The starting design was a nanobody (VHH) modelled against a DUF982 domain-containing protein from Hyphomicrobiales, which it gripped mainly with its CDR2 and CDR3 loops.

Target sequence: MNHGRFDEPVTILVGMGFPARIENAMEAYALLQDWPALQRSGAHTLALNACKAGVAGDVDPETVRATLIAFARRNDILVENTGPLPHGTDAGAGSGRSSFP

Starting nanobody: QVQLQESGGGLVQPGGSLRLSCAASGFIISTAAMSWVRQAPGEGREWVSYISMFNDDKYYADSVKGRFTIARDNVKNTLYLLMDSLKSDDTAVYYCARVGAGAGRRGNLDYFLVWGQGTQVTVSS

Backbone model:
């Protein structure tokens, strides 16, 4: 796998409430570096430092992923999608997230 | 300095097409979520389209779905809105915007960190 790639993406709601799919430590780091100063917290600091260490190769990607998930849960923005919905050929409960707008 | 500059607006007949451009400077456009927003005369701003950071997932308002396409060119650092089958209701000033990374809440324009100056699109016979 490429540097810092997660086994599974982490999907979080950002900005106007749209999903962002985060697939590796480098993407997570870029996201958290751009996080608004007024929304930064201890959880942001922990996640940012874990992502930085993951990009440097000092922390394995799954540890970075777990830290990002914890950060997202604390902000109530984690999309908890463990896989396709039942009937995963064409019958998903969400038809492409059109309800966001 | 982070800046966005729209262009490509103009006068077009119903059924016509336009391509709007938004040149970004001061940041790498693929690392940010980007949006098109429009404002018709006498109305509030209406979200039109959004493209996600990193993986280019695309979203559209129901009023433009199937007619508009958002895209970005990472080499030119430019966002596009391809508009087909234009209607009089599409007449507006169109803005591109960089969407903030913070915790997301719908319906609040405060999530847009940087706005362009806007480009006028007029659809009339």

Numbering runs sequentially along each chain and follows no antibody scheme. The binder's W47, Y50, Y59, Y111 and F112 gathered around target residues G15 to P19, while its M53 and F54 leaned against a helix. CDR3 made backbone hydrogen bonds to target L13 and G15, and a salt bridge from R98 to target D34. All structures and binding effects here are model predictions, and experiments might show otherwise.

## Design 1: positions 52, 98 and 104

With S52→D, R98→S and G104→F, predicted binding was much weaker. No reliable pose emerged, so the cause was uncertain. Binder G104 had hydrogen-bonded to the backbone of target L13, a close approach that may leave little room for a ring.

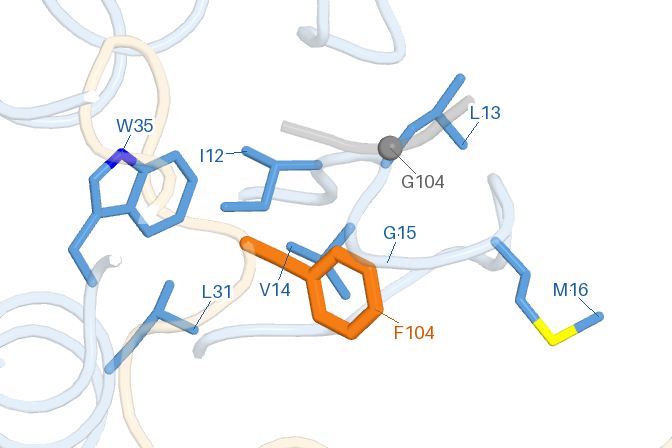
G104→F overlaid on the earlier pose near target L13, G15 and W35, with the old residue gray, the new orange and the target blue. Dashes in these pictures mark polar contacts in a single prediction; the description keeps to bonds found in a majority of the models.

## Design 2: position 55

N55→H was predicted to strengthen binding. In CDR2, asparagine had only grazed target R21. Histidine lay against target R21, E23 and E27, hydrogen-bonding to E27 and the R21 backbone as the pose shifted. A ring able to both pack and hydrogen-bond probably suited this polar patch. This became the parent sequence, the base for further replacements.

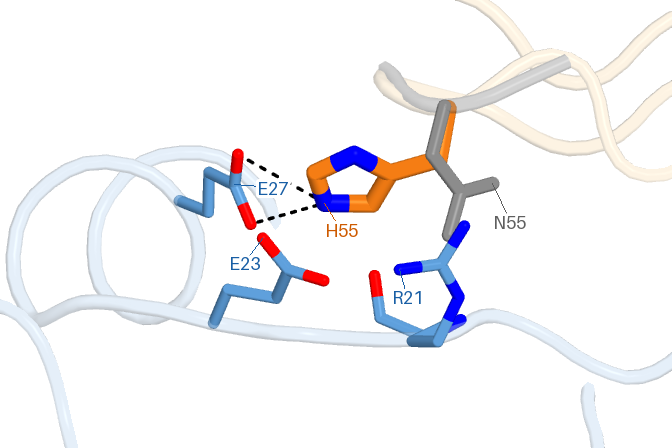
N55→H in the new pose, beside target R21, E23 and E27.

## Design 3: positions 98 and 113

R98→N with L113→D left predicted binding about the same. The salt bridge to target D34 disappeared, and binder position 113 had no lasting contact before or after. The bridge therefore seemed to contribute little. The parent sequence was kept.

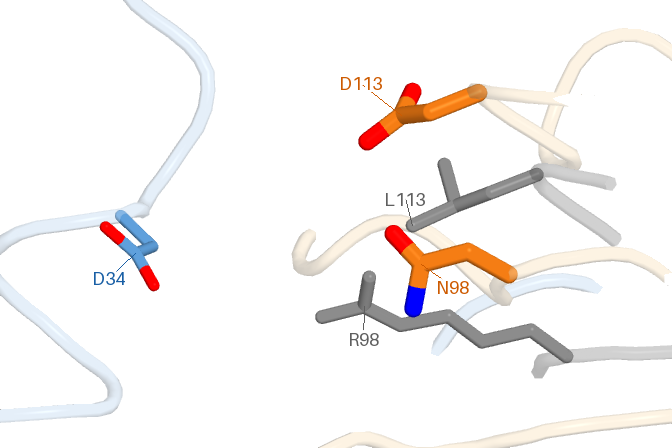
R98→N and L113→D with target D34.

## Design 4: positions 55, 102 and 111

Predicted binding was far weaker after H55→F, G102→S and Y111→R, and the binder could not be placed reliably. Phenylalanine cannot make histidine's side-chain hydrogen bonds, and the CDR3 replacements may have disturbed the fit around target G15 and M16.

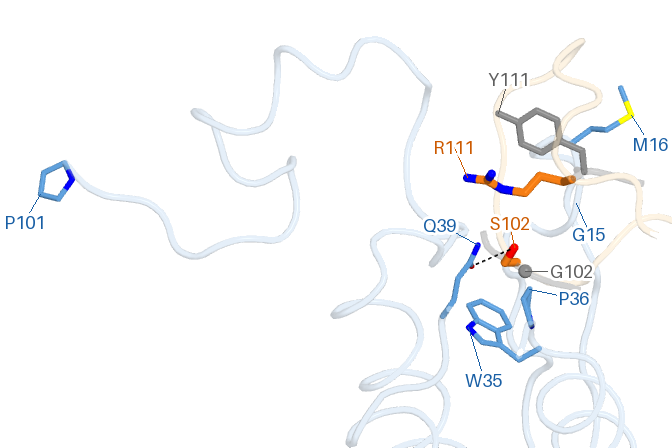
G102→S and Y111→R near target G15, M16, W35 and Q39.

## Design 5: positions 54 and 101

Together, F54→L and A101→M were predicted to weaken binding. The phenyl ring had covered target I22, E27 and A30, whereas leucine reached only E27. Methionine added contacts with target V14 and L31, but either these did not compensate or its bulk was itself a burden.

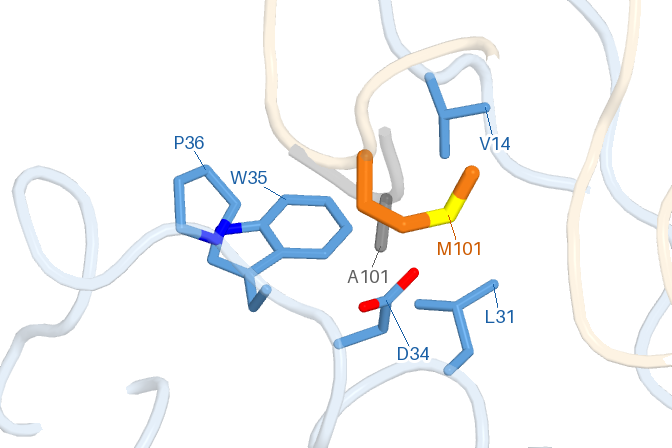
A101→M among target V14, L31, D34 and W35.

## Design 6: positions 50, 54 and 55

Y50→W, F54→R and H55→Y made predicted binding much weaker, with no dependable pose. All three original CDR2 residues had touched the target. Possible costs included losing the hydrogen bond from binder Y50 to target P19 and putting a charge beside nonpolar target I22 and A30.

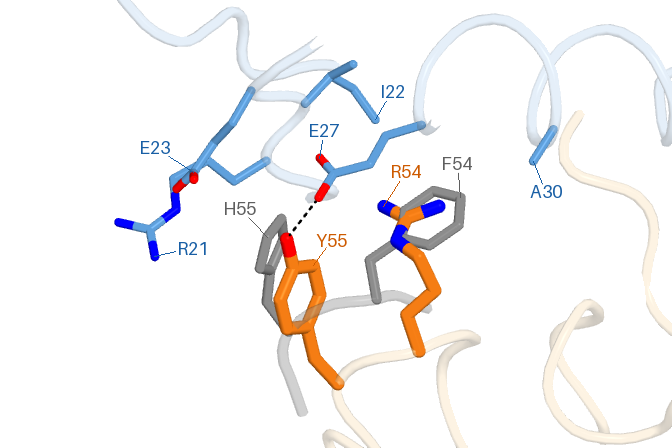
H55→Y and F54→R near target R21, I22, E27 and A30.

## Design 7: positions 57, 105 and 111

The combination of D57→N, R105→K and Y111→E gave weaker predicted binding. Salt bridges from binder D57 to target R21 and from binder R105 to target D76 vanished, as did tyrosine's packing against target G15 and M16. Lysine kept arginine's charge without keeping its contact, though any of these losses could have mattered.

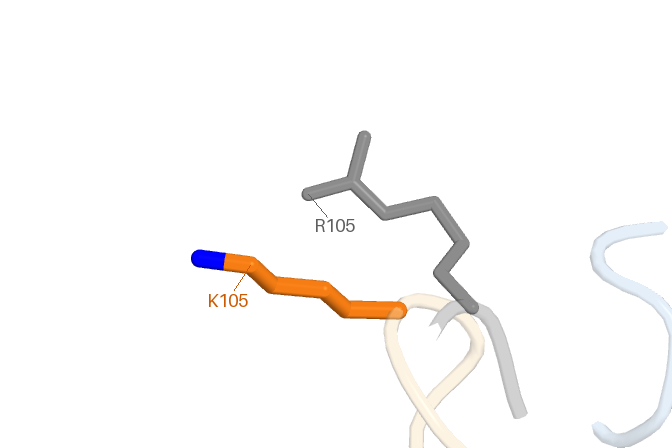
R105→K in the new pose, with no target residue near enough to draw.

## Design 8: positions 55 and 57

H55→K and D57→S were predicted to weaken binding greatly. Lysine formed salt bridges with target E23 and E27, but both positions let go of target R21. Losing that hold may have outweighed the new charge pairs, which often yield little when exposed to water.

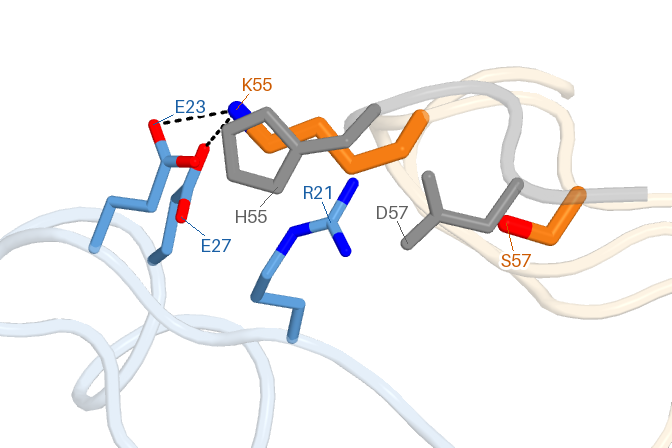
H55→K and D57→S beside target R21, E23 and E27.

## Design 9: position 55

With H55→E alone, predicted binding was weaker. Glutamate still rested on target R21, but it lost histidine's hydrogen bonds and brought a negative charge close to target E23 and E27. Repulsion was a likely contributor.

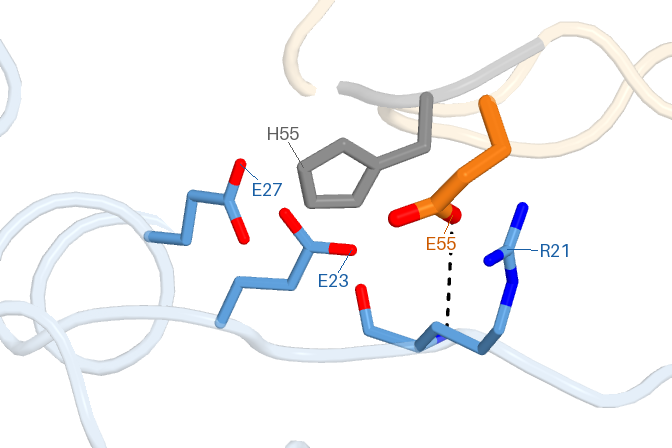
H55→E beside target R21, E23 and E27.

## Design 10: positions 55, 57 and 101

Much weaker predicted binding followed H55→F, D57→H and A101→V. There was no trustworthy pose to inspect, but the replacements removed two polar partners of target R21 and put a branched side chain where alanine had met target D34 and W35.

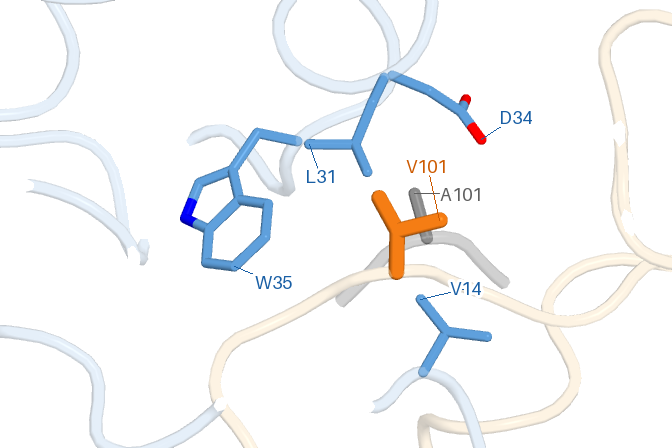
A101→V among target V14, L31, D34 and W35.

## Design 11: positions 52, 54 and 101

S52→K, F54→H and A101→I were predicted to weaken binding sharply, and the pose was uncertain. Histidine may have been too polar to replace phenylalanine against target I22 and A30, while lysine or isoleucine may have crowded sites that had held small residues.

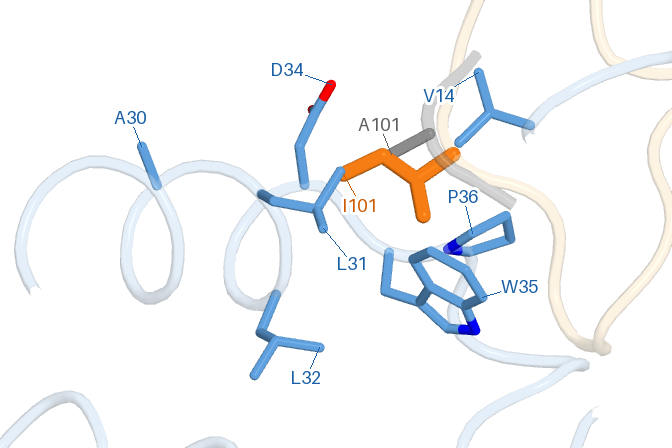
A101→I overlaid on the earlier pose near target V14, L31, D34 and W35.

## Design 12: positions 50 and 99

Predicted binding was weaker with Y50→M and V99→Q. Methionine still touched target F18 but lost tyrosine's packing and hydrogen bond to target P19. Glutamine traded valine's contact with target F18 for one with G15 and a hydrogen bond to the M16 backbone, apparently without recovering what was lost.

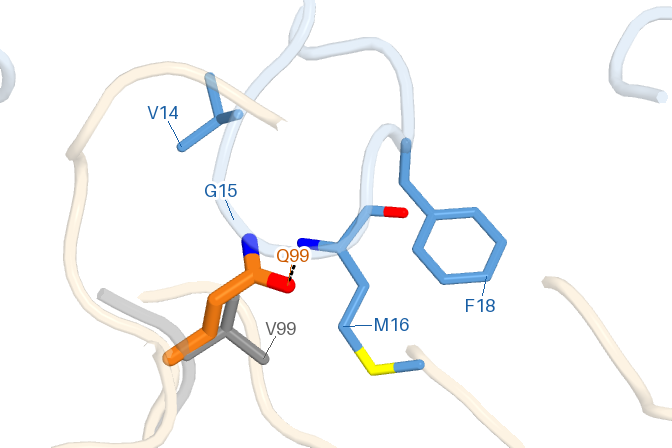
V99→Q in the new pose, near target V14, G15, M16 and F18.

## Design 13: positions 50 and 55

Pairing Y50→V with H55→R also weakened predicted binding. Valine, short and lacking a hydroxyl, no longer reached target P19. Arginine formed salt bridges with target E23 and E27 but gave up the hydrogen bond to the R21 backbone. As with lysine, complementary charge did not ensure a gain.

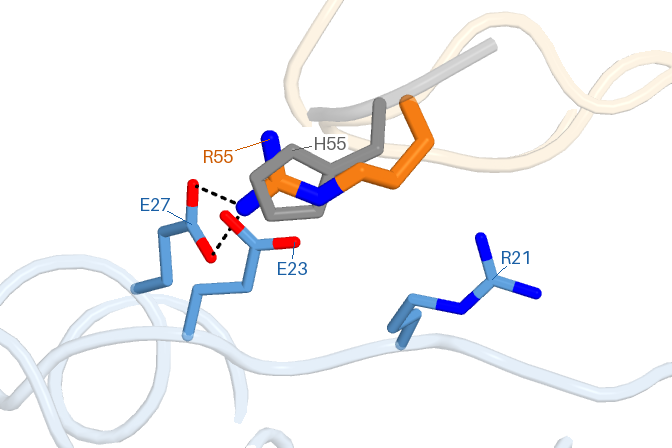
H55→R beside target R21, E23 and E27.

## Design 14: positions 100 and 111

With G100→Y and Y111→N, predicted binding was stronger. Glycine had only brushed the target, whereas Y100 made a backbone hydrogen bond to target G15, and binder G102 lost its own. N111 gave up tyrosine's packing on target G15 and M16, but binder L109 now met M16 and binder V99 met target V14. The gain may have come from this reseating of CDR3, and both replacements entered the parent sequence.

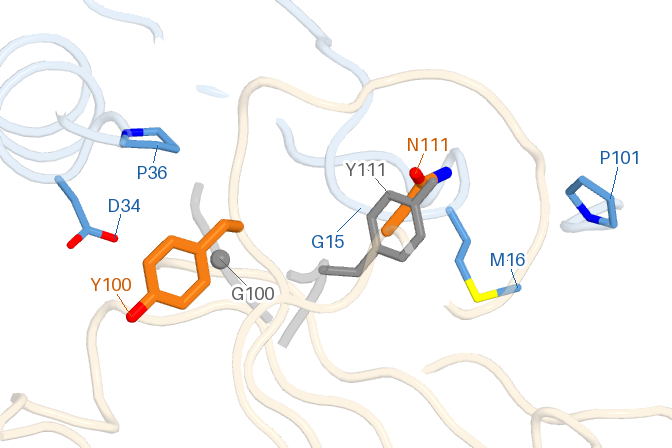
G100→Y and Y111→N near target G15, M16, D34 and P36.

## Design 15: positions 55 and 106

H55→Y with R106→F was predicted to weaken binding. Tyrosine preserved histidine's packing and its hydrogen bond to target E27, but not the bond to the target R21 backbone, a possible cause. Binder position 106, previously without a stable contact, now touched target F100 to no evident benefit.

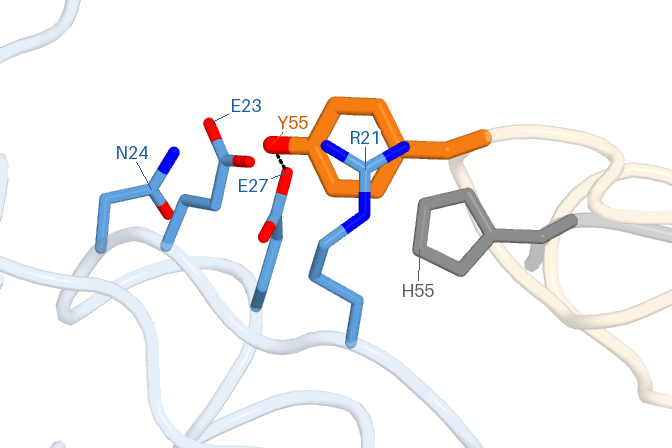
H55→Y beside target R21, E23, N24 and E27.

## Design 16: positions 33, 55 and 103

A33→N, H55→N and A103→P together gave stronger predicted binding. Where A103 had touched target G15, proline nestled against target W35 and I77, and binder Y50 switched its hydrogen bond from target P19 to V14. Binder N33, in CDR1, and N55 hardly touched the target. Proline's nonpolar, rigid ring plausibly helped offset histidine's lost contacts, though it was never tested alone. This became the parent sequence.

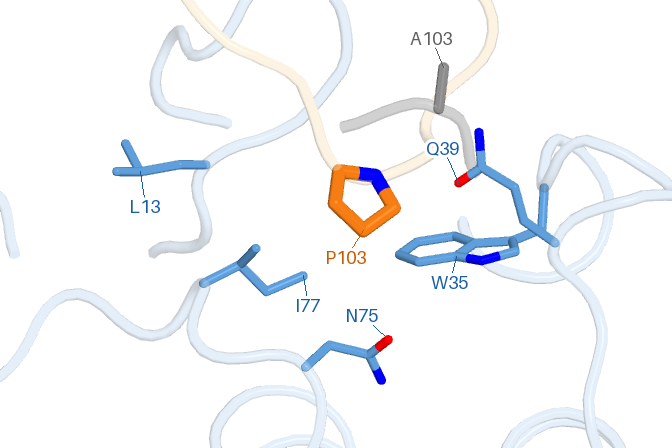
A103→P in the new pose, near target W35, Q39, N75 and I77.

## Design 17: positions 101 and 106

After A101→V and R106→P, predicted binding was far weaker. In the parent sequence, R106 had come to hydrogen-bond with the backbone of target M16 and G17 and lie against F18. Proline, which has no backbone NH, only skimmed that stretch. Valine also lost alanine's backbone-to-backbone bond with target D34, so either replacement could have been costly.

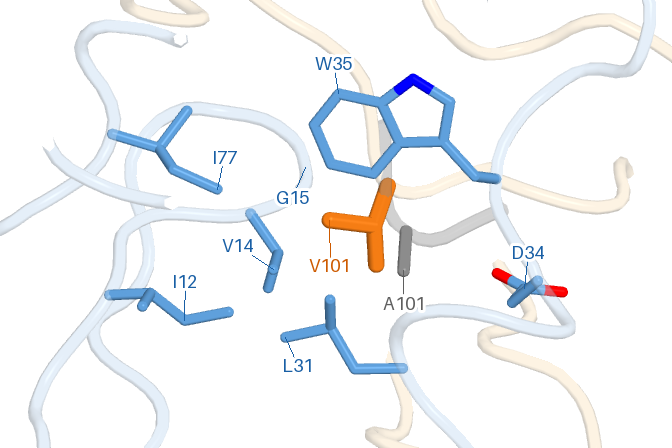
A101→V among target V14, L31, D34 and W35.

## Design 18: positions 50 and 103

Y50→L and P103→M were predicted to weaken binding greatly. Leucine kept contact with target F18 but lost M16 and the hydrogen bond to V14. Methionine lay against target G15 and M16, away from W35 and I77. Both loops seemed to have lost an anchor.

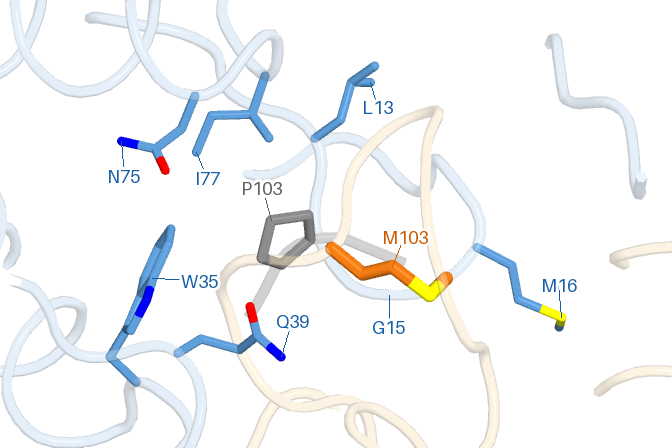
P103→M near target G15, M16, W35 and I77.

## The overall picture

Design 16 was the best, with predicted binding far stronger than at the start and a confidently modelled interface. It carried A33→N, G100→Y, A103→P and Y111→N, with position 55 back to asparagine.

Final nanobody: QVQLQESGGGLVQPGGSLRLSCAASGFIISTANMSWVRQAPGEGREWVSYISMFNDDKYYADSVKGRFTIARDNVKNTLYLLMDSLKSDDTAVYYCARVYAGPGRRGNLDNFLVWGQGTQVTVSS

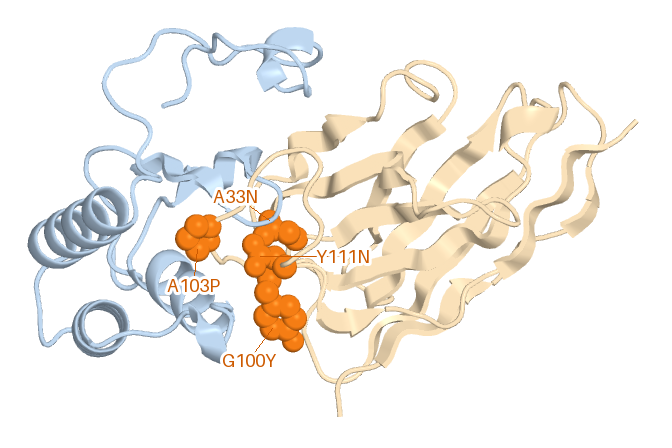
The final complex, with the target pale blue, the binder pale orange and side chains that differ from the start as orange spheres.

The predictions favored a CDR3 whose backbone hydrogen-bonded to target G15, M16 and D34. Its side chains completed the fit: P103 against target W35 and I77, Y100 against target D34 and P36, R106 along target G17 and F18, and N111, in the final pose, bonded to target G15 and Q39. In CDR2, they favored Y50 for both its ring and its hydroxyl, F54 for nonpolar packing on the target helix, and an acidic D57. Histidine beat asparagine and glutamate at binder position 55 in direct comparisons, although the best design did without it.

The predictions argued against a negative charge near target E23 and E27. More tentatively, since these replacements came in groups, they disfavored enlarging binder A101, G102 or G104, replacing Y50 or F54, and putting proline at position 106.